User: The target is small ribosomal subunit protein bS20, from the Terrabacteria group.

Target sequence: MANTKSAIKRVQIAERNRLRNKAYSSAVKTLMKKYFSTLEAYAANPTPELKQEVQQRMSAAYSKIDRAVKRGVLHRNNGARKKSRLAKQLKQYEMAKTSG

Starting nanobody, numbered sequentially: QVQLQESGGGLVQPGGSLTLSCAASGYTSSLLVTGWFRQAPGKENEGVAAIDIDSGDATYADSVKGRFTISRDNAKDTVYLRMNSLKPEDTAIYYCASVRLDLSTGELDTYWGQGTQVTVSS

Predicted starting complex, target first:
Amino acid sequence: MANTKSAIKRVQIAERNRLRNKAYSSAVKTLMKKYFSTLEAYAANPTPELKQEVQQRMSAAYSKIDRAVKRGVLHRNNGARKKSRLAKQLKQYEMAKTSG
Amino acid sequence: QVQLQESGGGLVQPGGSLTLSCAASGYTSSLLVTGWFRQAPGKENEGVAAIDIDSGDATYADSVKGRFTISRDNAKDTVYLRMNSLKPEDTAIYYCASVRLDLSTGELDTYWGQGTQVTVSS
């Protein structure tokens, strides 16, 4: 006898994995936004606390990008471009500080 | 946690229309994507449509393209599936599911509703 609860459980497990894969691109965008927002705050008020947060946000974004590439959700070249964008923004801030 | 509640299912004649709703409550601020899935007796489950909550970008199964539209209203934390030109083959229990990003851990969590029945019969 088929059990309706058992059928629902099988659907949830399989579709959780498919949905989780679809969510990786959105998660990368969210984590990159958090990094850029934090970097702007740090540029305006360079405290040790904000410097630590910038580093944490960069690491989180890099990790999620790598996971997205590994799962095949994000092409390797697209992942590299996104990481390069994160690094470029930090470099541009560092260049601006040394000129002022 | 996140709770999802589907509504809008029912009995409809072939060629008719229904709109399903998936209302989210709880910790909804980090929801990333929401999808609709269906399970008909004797068939494998099928992803129907999914939407990125922030961008509104949508994807669809080939079997429903041109007939179904997924949308969201972020002010109400609700995702909709508008189903037009319904066929007997669309008869199923429809489930919504949503994926949340936990910003403190970086983990993705998936939440499911209980399902709503759609029956297309003359």
């Amino acid at each position: 006898m088929a059990n309706t609860k058992s059928a629902i459980k099988r659907v949830q497990i399989a579709e959780r994995n498919r949905l989780r894969n679809k969510a990786y691109s959105s998660a990368v965008k969210t984590l990159m936004k958090k990094y850029f927002s934090t970097l702007e705050a740090y540029a305006a008020n360079p405290t040790p606390e904000l410097k630590q947060e910038v580093q944490q946000r960069m690491s989180a974004a890099y990790s999620k990008i790598d996971r997205a590439v590994k799962r095949g959700v994000l092409h390797r070249n697209n992942g590299a471009r996104k990481k390069s964008r994160l690094a470029k923004q930090l470099k541009q801030y560092e260049m601006a500080k040394t000129s002022g | 946690q996140v709770q999802l509640q589907e509504s809008g299912g029912g009995l409809v004649q072939p060629g008719g229309s229904l709109t399903l709703s998936c209302a989210a409550s709880g910790y909804t601020s980090s929801l990333l994507v929401t999808g609709w899935f269906r399970q008909a007796p004797g068939k494998e489950n099928e992803g129907v449509a999914a939407i990125d909550i922030d961008s509104g970008d949508a994807t669809y199964a080939d079997s429903v393209k041109g007939r179904f539209t997924i949308s969201r209203d972020n002010a109400k934390d609700t995702v909709y599936l508008r189903m037009n030109s319904l066929k007997p083959e669309d008869t199923a229990i429809y489930y919504c599911a949503s994926v949340r990003l936990d910003l403190s851990t970086g983990e993705l969590d998936t939440y499911w509703g209980q399902g709503t029945q759609v029956t297309v019969s003359s």

Reply: All structures and binding changes here are computed predictions, not measurements.

User: Binder Leu101 packs against target Thr30 and Leu31, Gly106 hydrogen-bonds through its backbone to target Lys64, and Leu108 contacts target Tyr24. Is the L101K, G106E, L108H variant a stronger binder?

Reply: No, it is predicted to be far weaker, with no reliable placement. Losing two hydrophobic CDR3 side chains may be costly, but no replacement can be singled out.

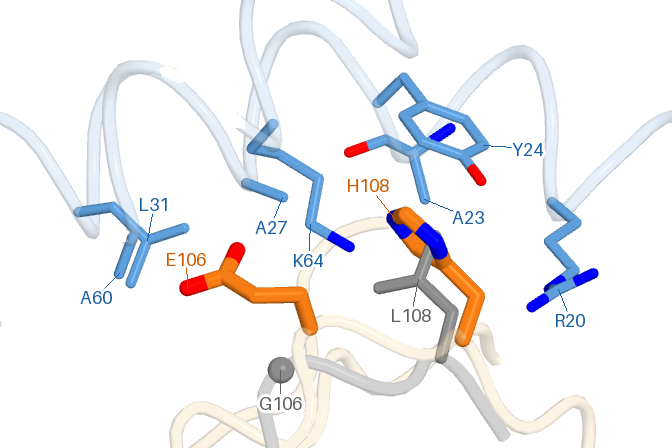
L108H and G106E overlaid on the parent's pose near target Tyr24 and Lys64, with old side chains gray, new ones orange and target residues blue. In every panel, a dashed line is a polar contact in that particular model; the discussion ignores those that don't recur across predictions.

User: Binder Leu32 touches target Ala23, Ser26 and Ala27, while Val99 touches target Leu19 and Ala23. Are L32Y and V99I likely to reinforce the interaction?

Reply: No, it is likely severely undermined, and the binding arrangement becomes uncertain. Both add bulk near target Ala23, possibly crowding it.

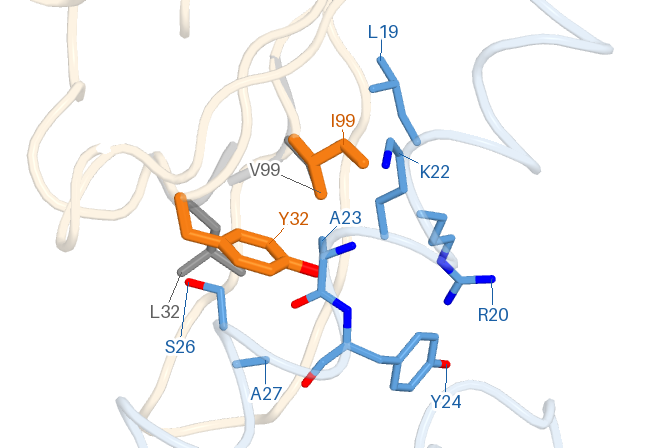
L32Y and V99I overlaid on the parent's pose around target Leu19, Ala23 and Ala27.

User: Is V99F, at that contact with target Leu19 and Ala23, harmful or helpful?

Reply: Very harmful, the model predicts. No dependable pose emerges, so contacts cannot explain why.

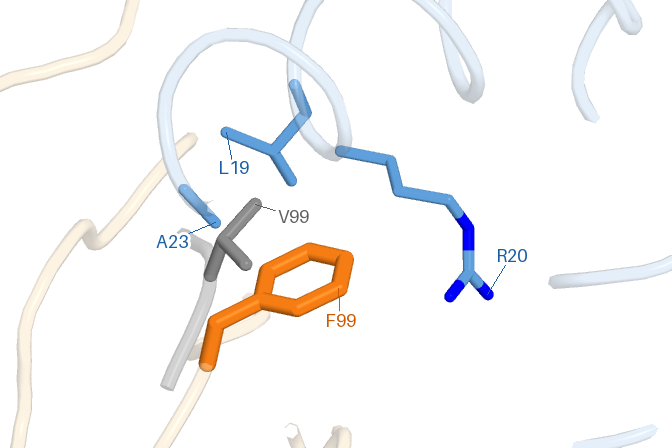
V99F beside target Leu19, Arg20 and Ala23.

User: If we swap in L32V and L101Y, replacing the leucines against target Ala27 and Leu31 respectively, does the binder hold on differently?

Reply: Yes, its predicted hold is much poorer and its position unclear. Valine has less reach and tyrosine more bulk, so either could disturb packing.

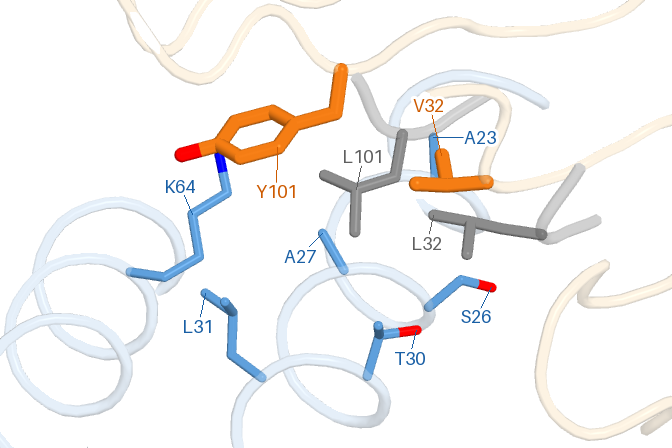
L32V and L101Y near target Ala23, Ala27, Thr30 and Leu31.

User: State how L32W, at the contact with target Ala23, Ser26 and Ala27, alters the interaction.

Reply: The modelled interaction is greatly diminished, without a trustworthy pose. A broad, rigid indole may fit these small helix residues less well than leucine.

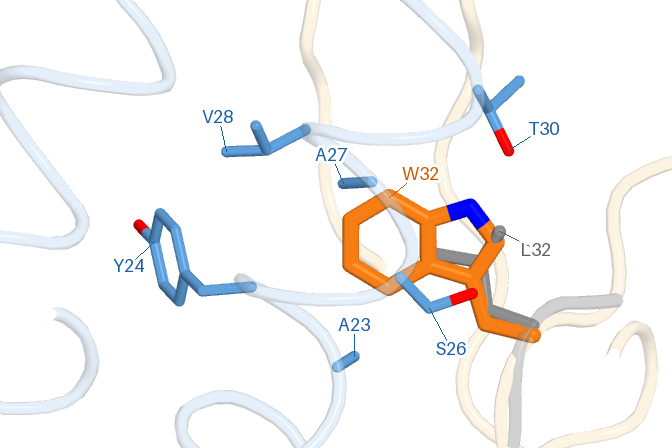
L32W overlaid on the parent's pose near target Ala23, Ser26 and Ala27.

User: Binder Leu32 rests on target Ala27, Ser98 grazes target Leu19, and Leu103 meets target Lys34. So if I introduce L32M, S98W and L103K, does binding go down?

Reply: Yes, predicted binding drops sharply, and the complex is poorly defined. Lysine could repel target Lys34, though the other replacements may matter as much.

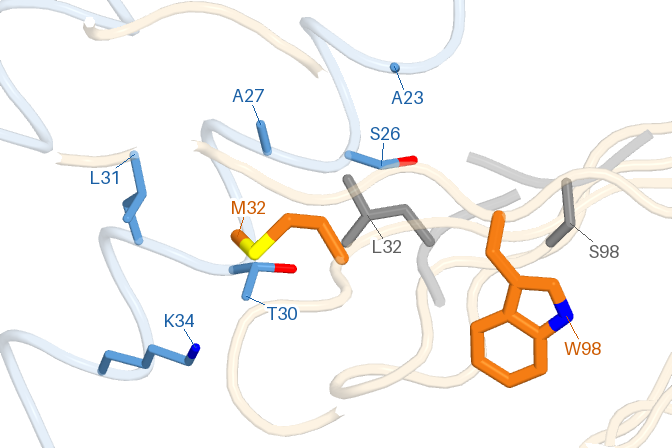
L32M and S98W, shown with target Ala23, Ala27 and Lys34.

User: Is the V99R variant, replacing the valine against target Leu19 and Ala23, a stronger binder?

Reply: No, it is expected to be much weaker, with no settled pose. A positive charge probably suits this hydrophobic patch poorly, especially near target Arg16 and Arg20.

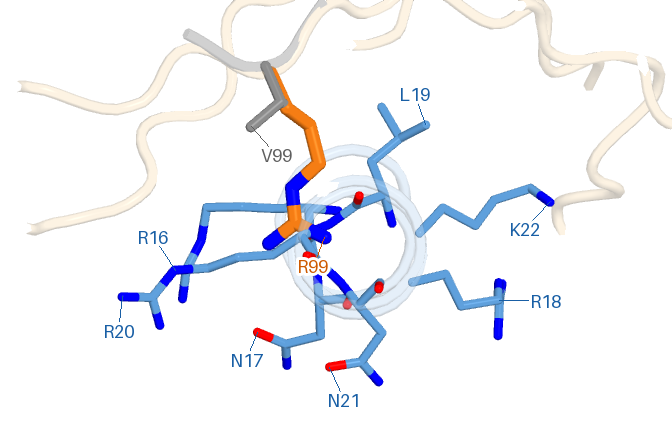
V99R overlaid on the parent's pose near target Arg16, Leu19 and Arg20.

User: Is L101M, where leucine meets target Thr30 and Leu31, likely to reinforce the interaction?

Reply: No, it is likely left about as is. Methionine keeps target Leu31 and exchanges Thr30 for Ala27, suggesting that a similarly sized hydrophobe does the same job. The parent retains leucine.

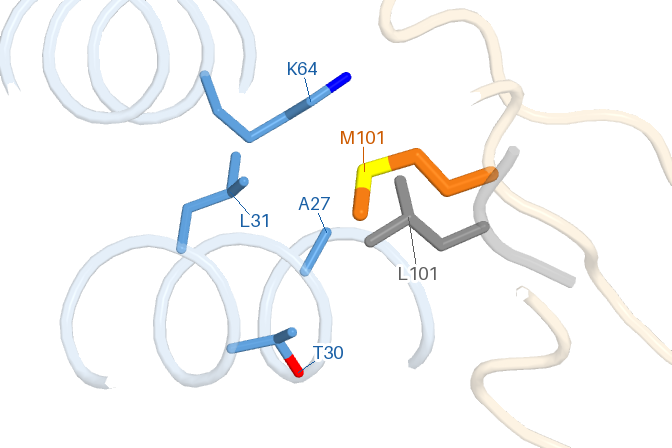
L101M beside target Ala27, Thr30 and Leu31.

User: Binder Thr59 hydrogen-bonds to target Lys22. Is T59L harmful or helpful?

Reply: Harmful, in the prediction. Leucine packs against that lysine but lacks a hydroxyl, and the packing apparently fails to repay the lost bond.

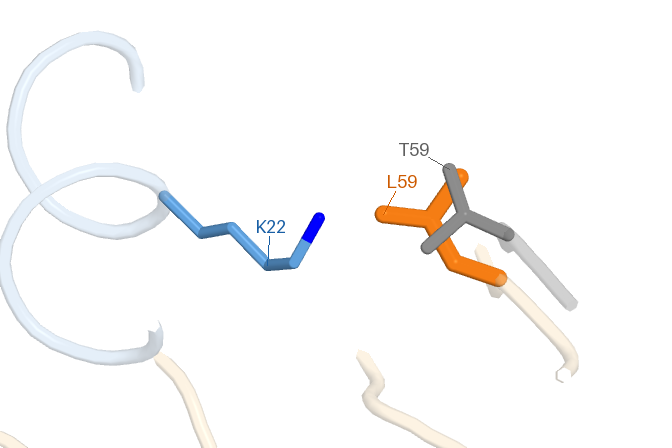
T59L beside target Lys22.

User: If we swap in L32G, removing the side chain against target Ala23, Ser26 and Ala27, does the binder hold on differently?

Reply: Yes, it is predicted to lose much of its hold and has no clear placement. Since glycine and tryptophan both fare poorly, leucine's particular size and shape seem important.

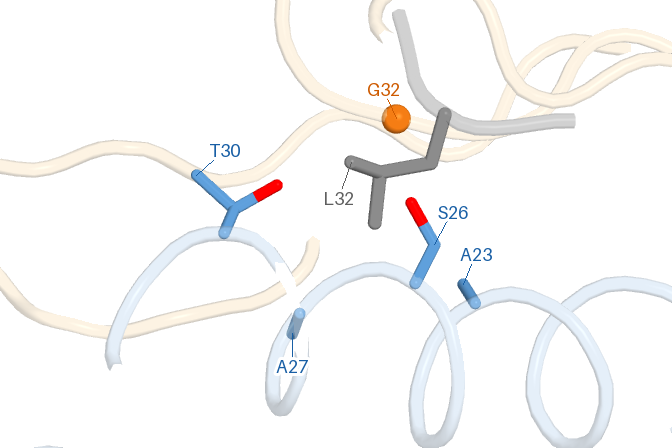
L32G near target Ala23, Ser26 and Ala27.

User: State how G106L alters the interaction, given glycine's backbone bond to target Lys64.

Reply: The computed interaction is enhanced, and this variant becomes the parent. Leucine keeps the bond and adds packing against target Leu31 and Ala60, plausibly filling unused hydrophobic space. Elsewhere, binder Val33 gains target Lys22 and Glu44 gains target Gln12, while Thr59 loses its bond to target Lys22 and Thr110 leaves target Arg16.

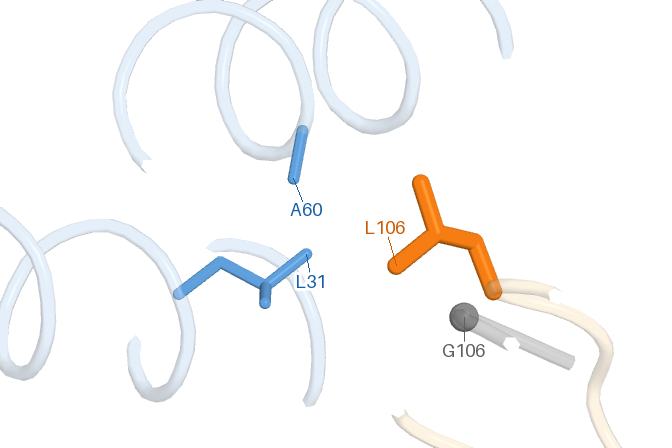
G106L beside target Leu31 and Ala60.

User: So if I introduce V99H into this parent, where valine touches target Leu19 and Ala23, does binding go down?

Reply: Yes, predicted binding falls steeply, and the pose is unresolved. As with arginine, polarity may be unwelcome on this patch.

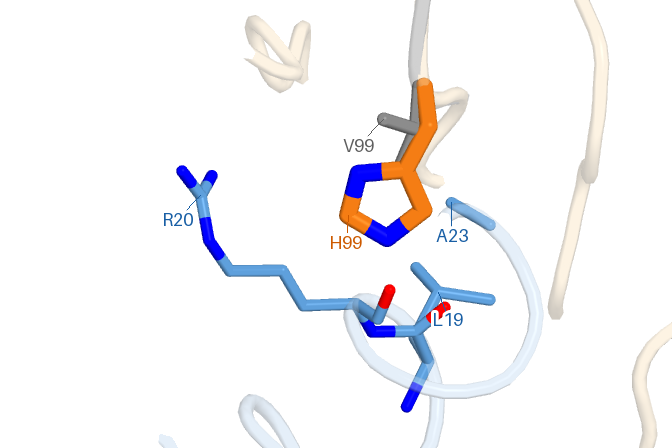
V99H overlaid on the parent's pose near target Leu19, Arg20 and Ala23.

User: With Leu106 present, is the V99F variant, again at target Leu19 and Ala23, a stronger binder?

Reply: No, it is predicted to be far weaker. The ring keeps both contacts and reaches target Arg16 and Arg20, but binder Leu32 loses target Ala23. That may reflect disturbed packing, though it hardly explains so large a drop.

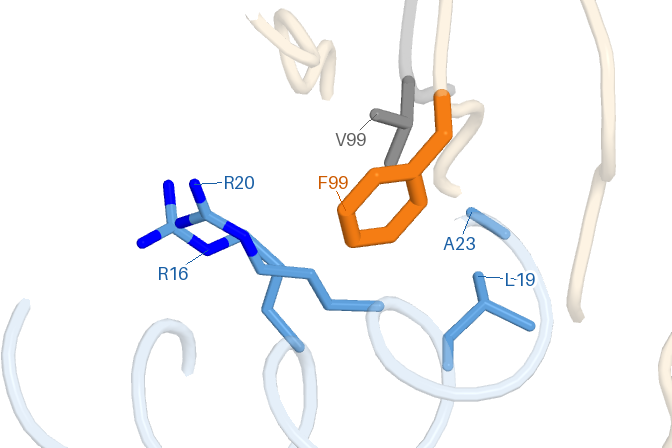
V99F among target Arg16, Leu19, Arg20 and Ala23.

User: Binder Ser30 and Thr110 make no consistent target contact, and Val99 touches target Leu19 and Ala23. Are S30Y, V99F and T110V together likely to reinforce the interaction?

Reply: Yes, it is likely reinforced, and all three enter the parent. Binder Tyr30 packs against target Thr30 and Lys34 and hydrogen-bonds to the latter. Phe99 contacts target Leu19, Arg20 and Ala23, while Val110 stays disengaged. Because V99F alone is unfavorable, its companions evidently make the difference. The tyrosine's new contacts are a plausible reason, but its effect is not isolated.

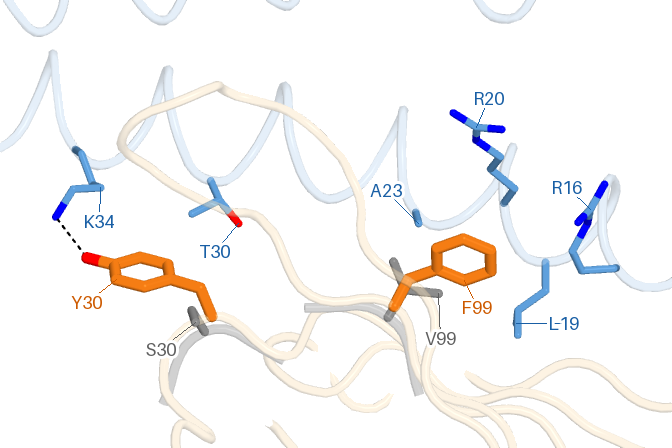
V99F and S30Y with target Leu19, Arg20, Ala23, Thr30 and Lys34.

User: Binder Leu32 lies against target Ala23, Ser26 and Ala27. Is L32S harmful or helpful?

Reply: Strongly harmful, by prediction. Serine makes a backbone hydrogen bond to target Ser26 but gives up the packing. Binder Tyr30 loses target Thr30, and Leu108 trades packing on target Lys64 for a backbone bond to target Arg20. The new bonds apparently cannot replace leucine's fit.

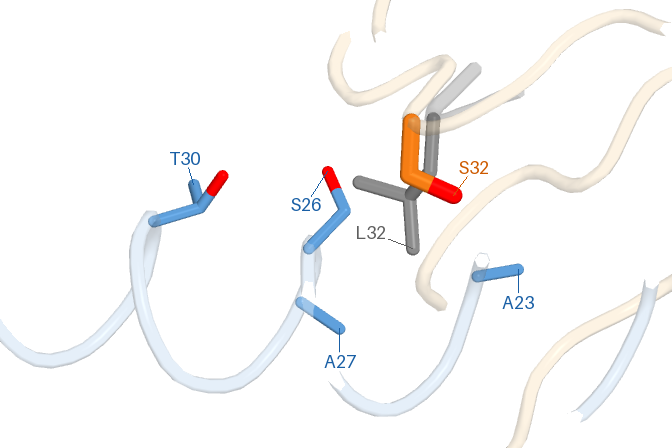
L32S near target Ala23, Ser26, Ala27 and Thr30.

User: Binder Asp54 and Glu107 form salt bridges with target Lys33 and Arg67, respectively. If we swap in D54P and E107D, does the binder hold on differently?

Reply: Yes, it is predicted to hold on better, and both are kept. Asp107 preserves its salt bridge, whereas Pro54 gives one up and only brushes target Ser26 and Thr30. Binder Trp112 gains target Arg16, and Glu44 loses target Gln12. Proline might stiffen CDR2, but the contacts do not explain the gain or show which replacement is responsible.

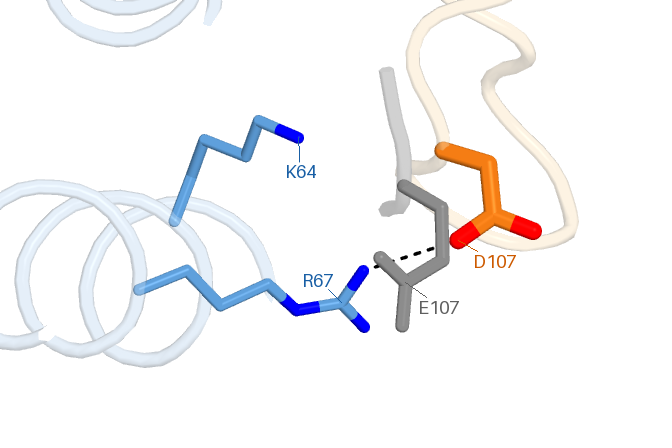
E107D near target Lys64 and Arg67.

User: Which design is best overall, and what does this target want?

Reply: The best carries S30Y, D54P, V99F, G106L, E107D and T110V, and is predicted to bind far better than the start, with a confidently modelled interface.

Final sequence: QVQLQESGGGLVQPGGSLTLSCAASGYTSYLLVTGWFRQAPGKENEGVAAIDIPSGDATYADSVKGRFTISRDNAKDTVYLRMNSLKPEDTAIYYCASFRLDLSTLDLDVYWGQGTQVTVSS

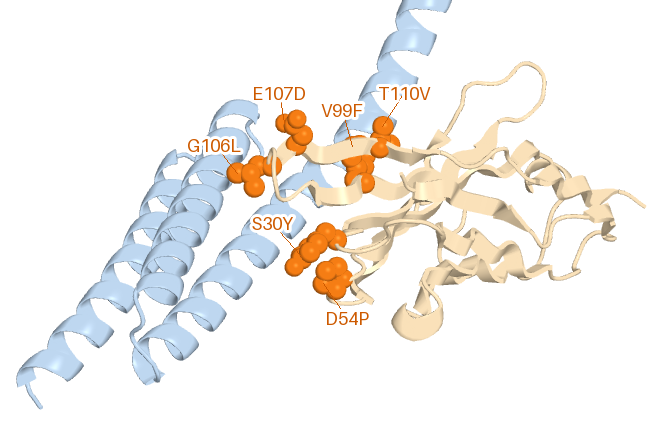
The final complex, with the target pale blue, the binder pale orange and changed side chains as orange spheres.

Reply: The predictions favor well-fitted hydrophobic side chains along the target's helices: binder Leu32 against target Ser26 and Ala27, leucine or methionine at 101 against target Leu31, and Leu106 against target Leu31 and Ala60. Binder Val33, Phe37 and Phe99 cover target Leu19, while Leu108 meets target Tyr24.

Around this core, they favor polar partners for the target's basic residues: binder Tyr30 for Lys34, Thr59 for Lys22, an acid at 107 for Arg67, and the backbone at 106 for Lys64.

They disfavor much larger or smaller residues at binder position 32, leucine at 59, and arginine or histidine at 99. Phenylalanine at 99 depends on context, faring well only alongside S30Y and T110V.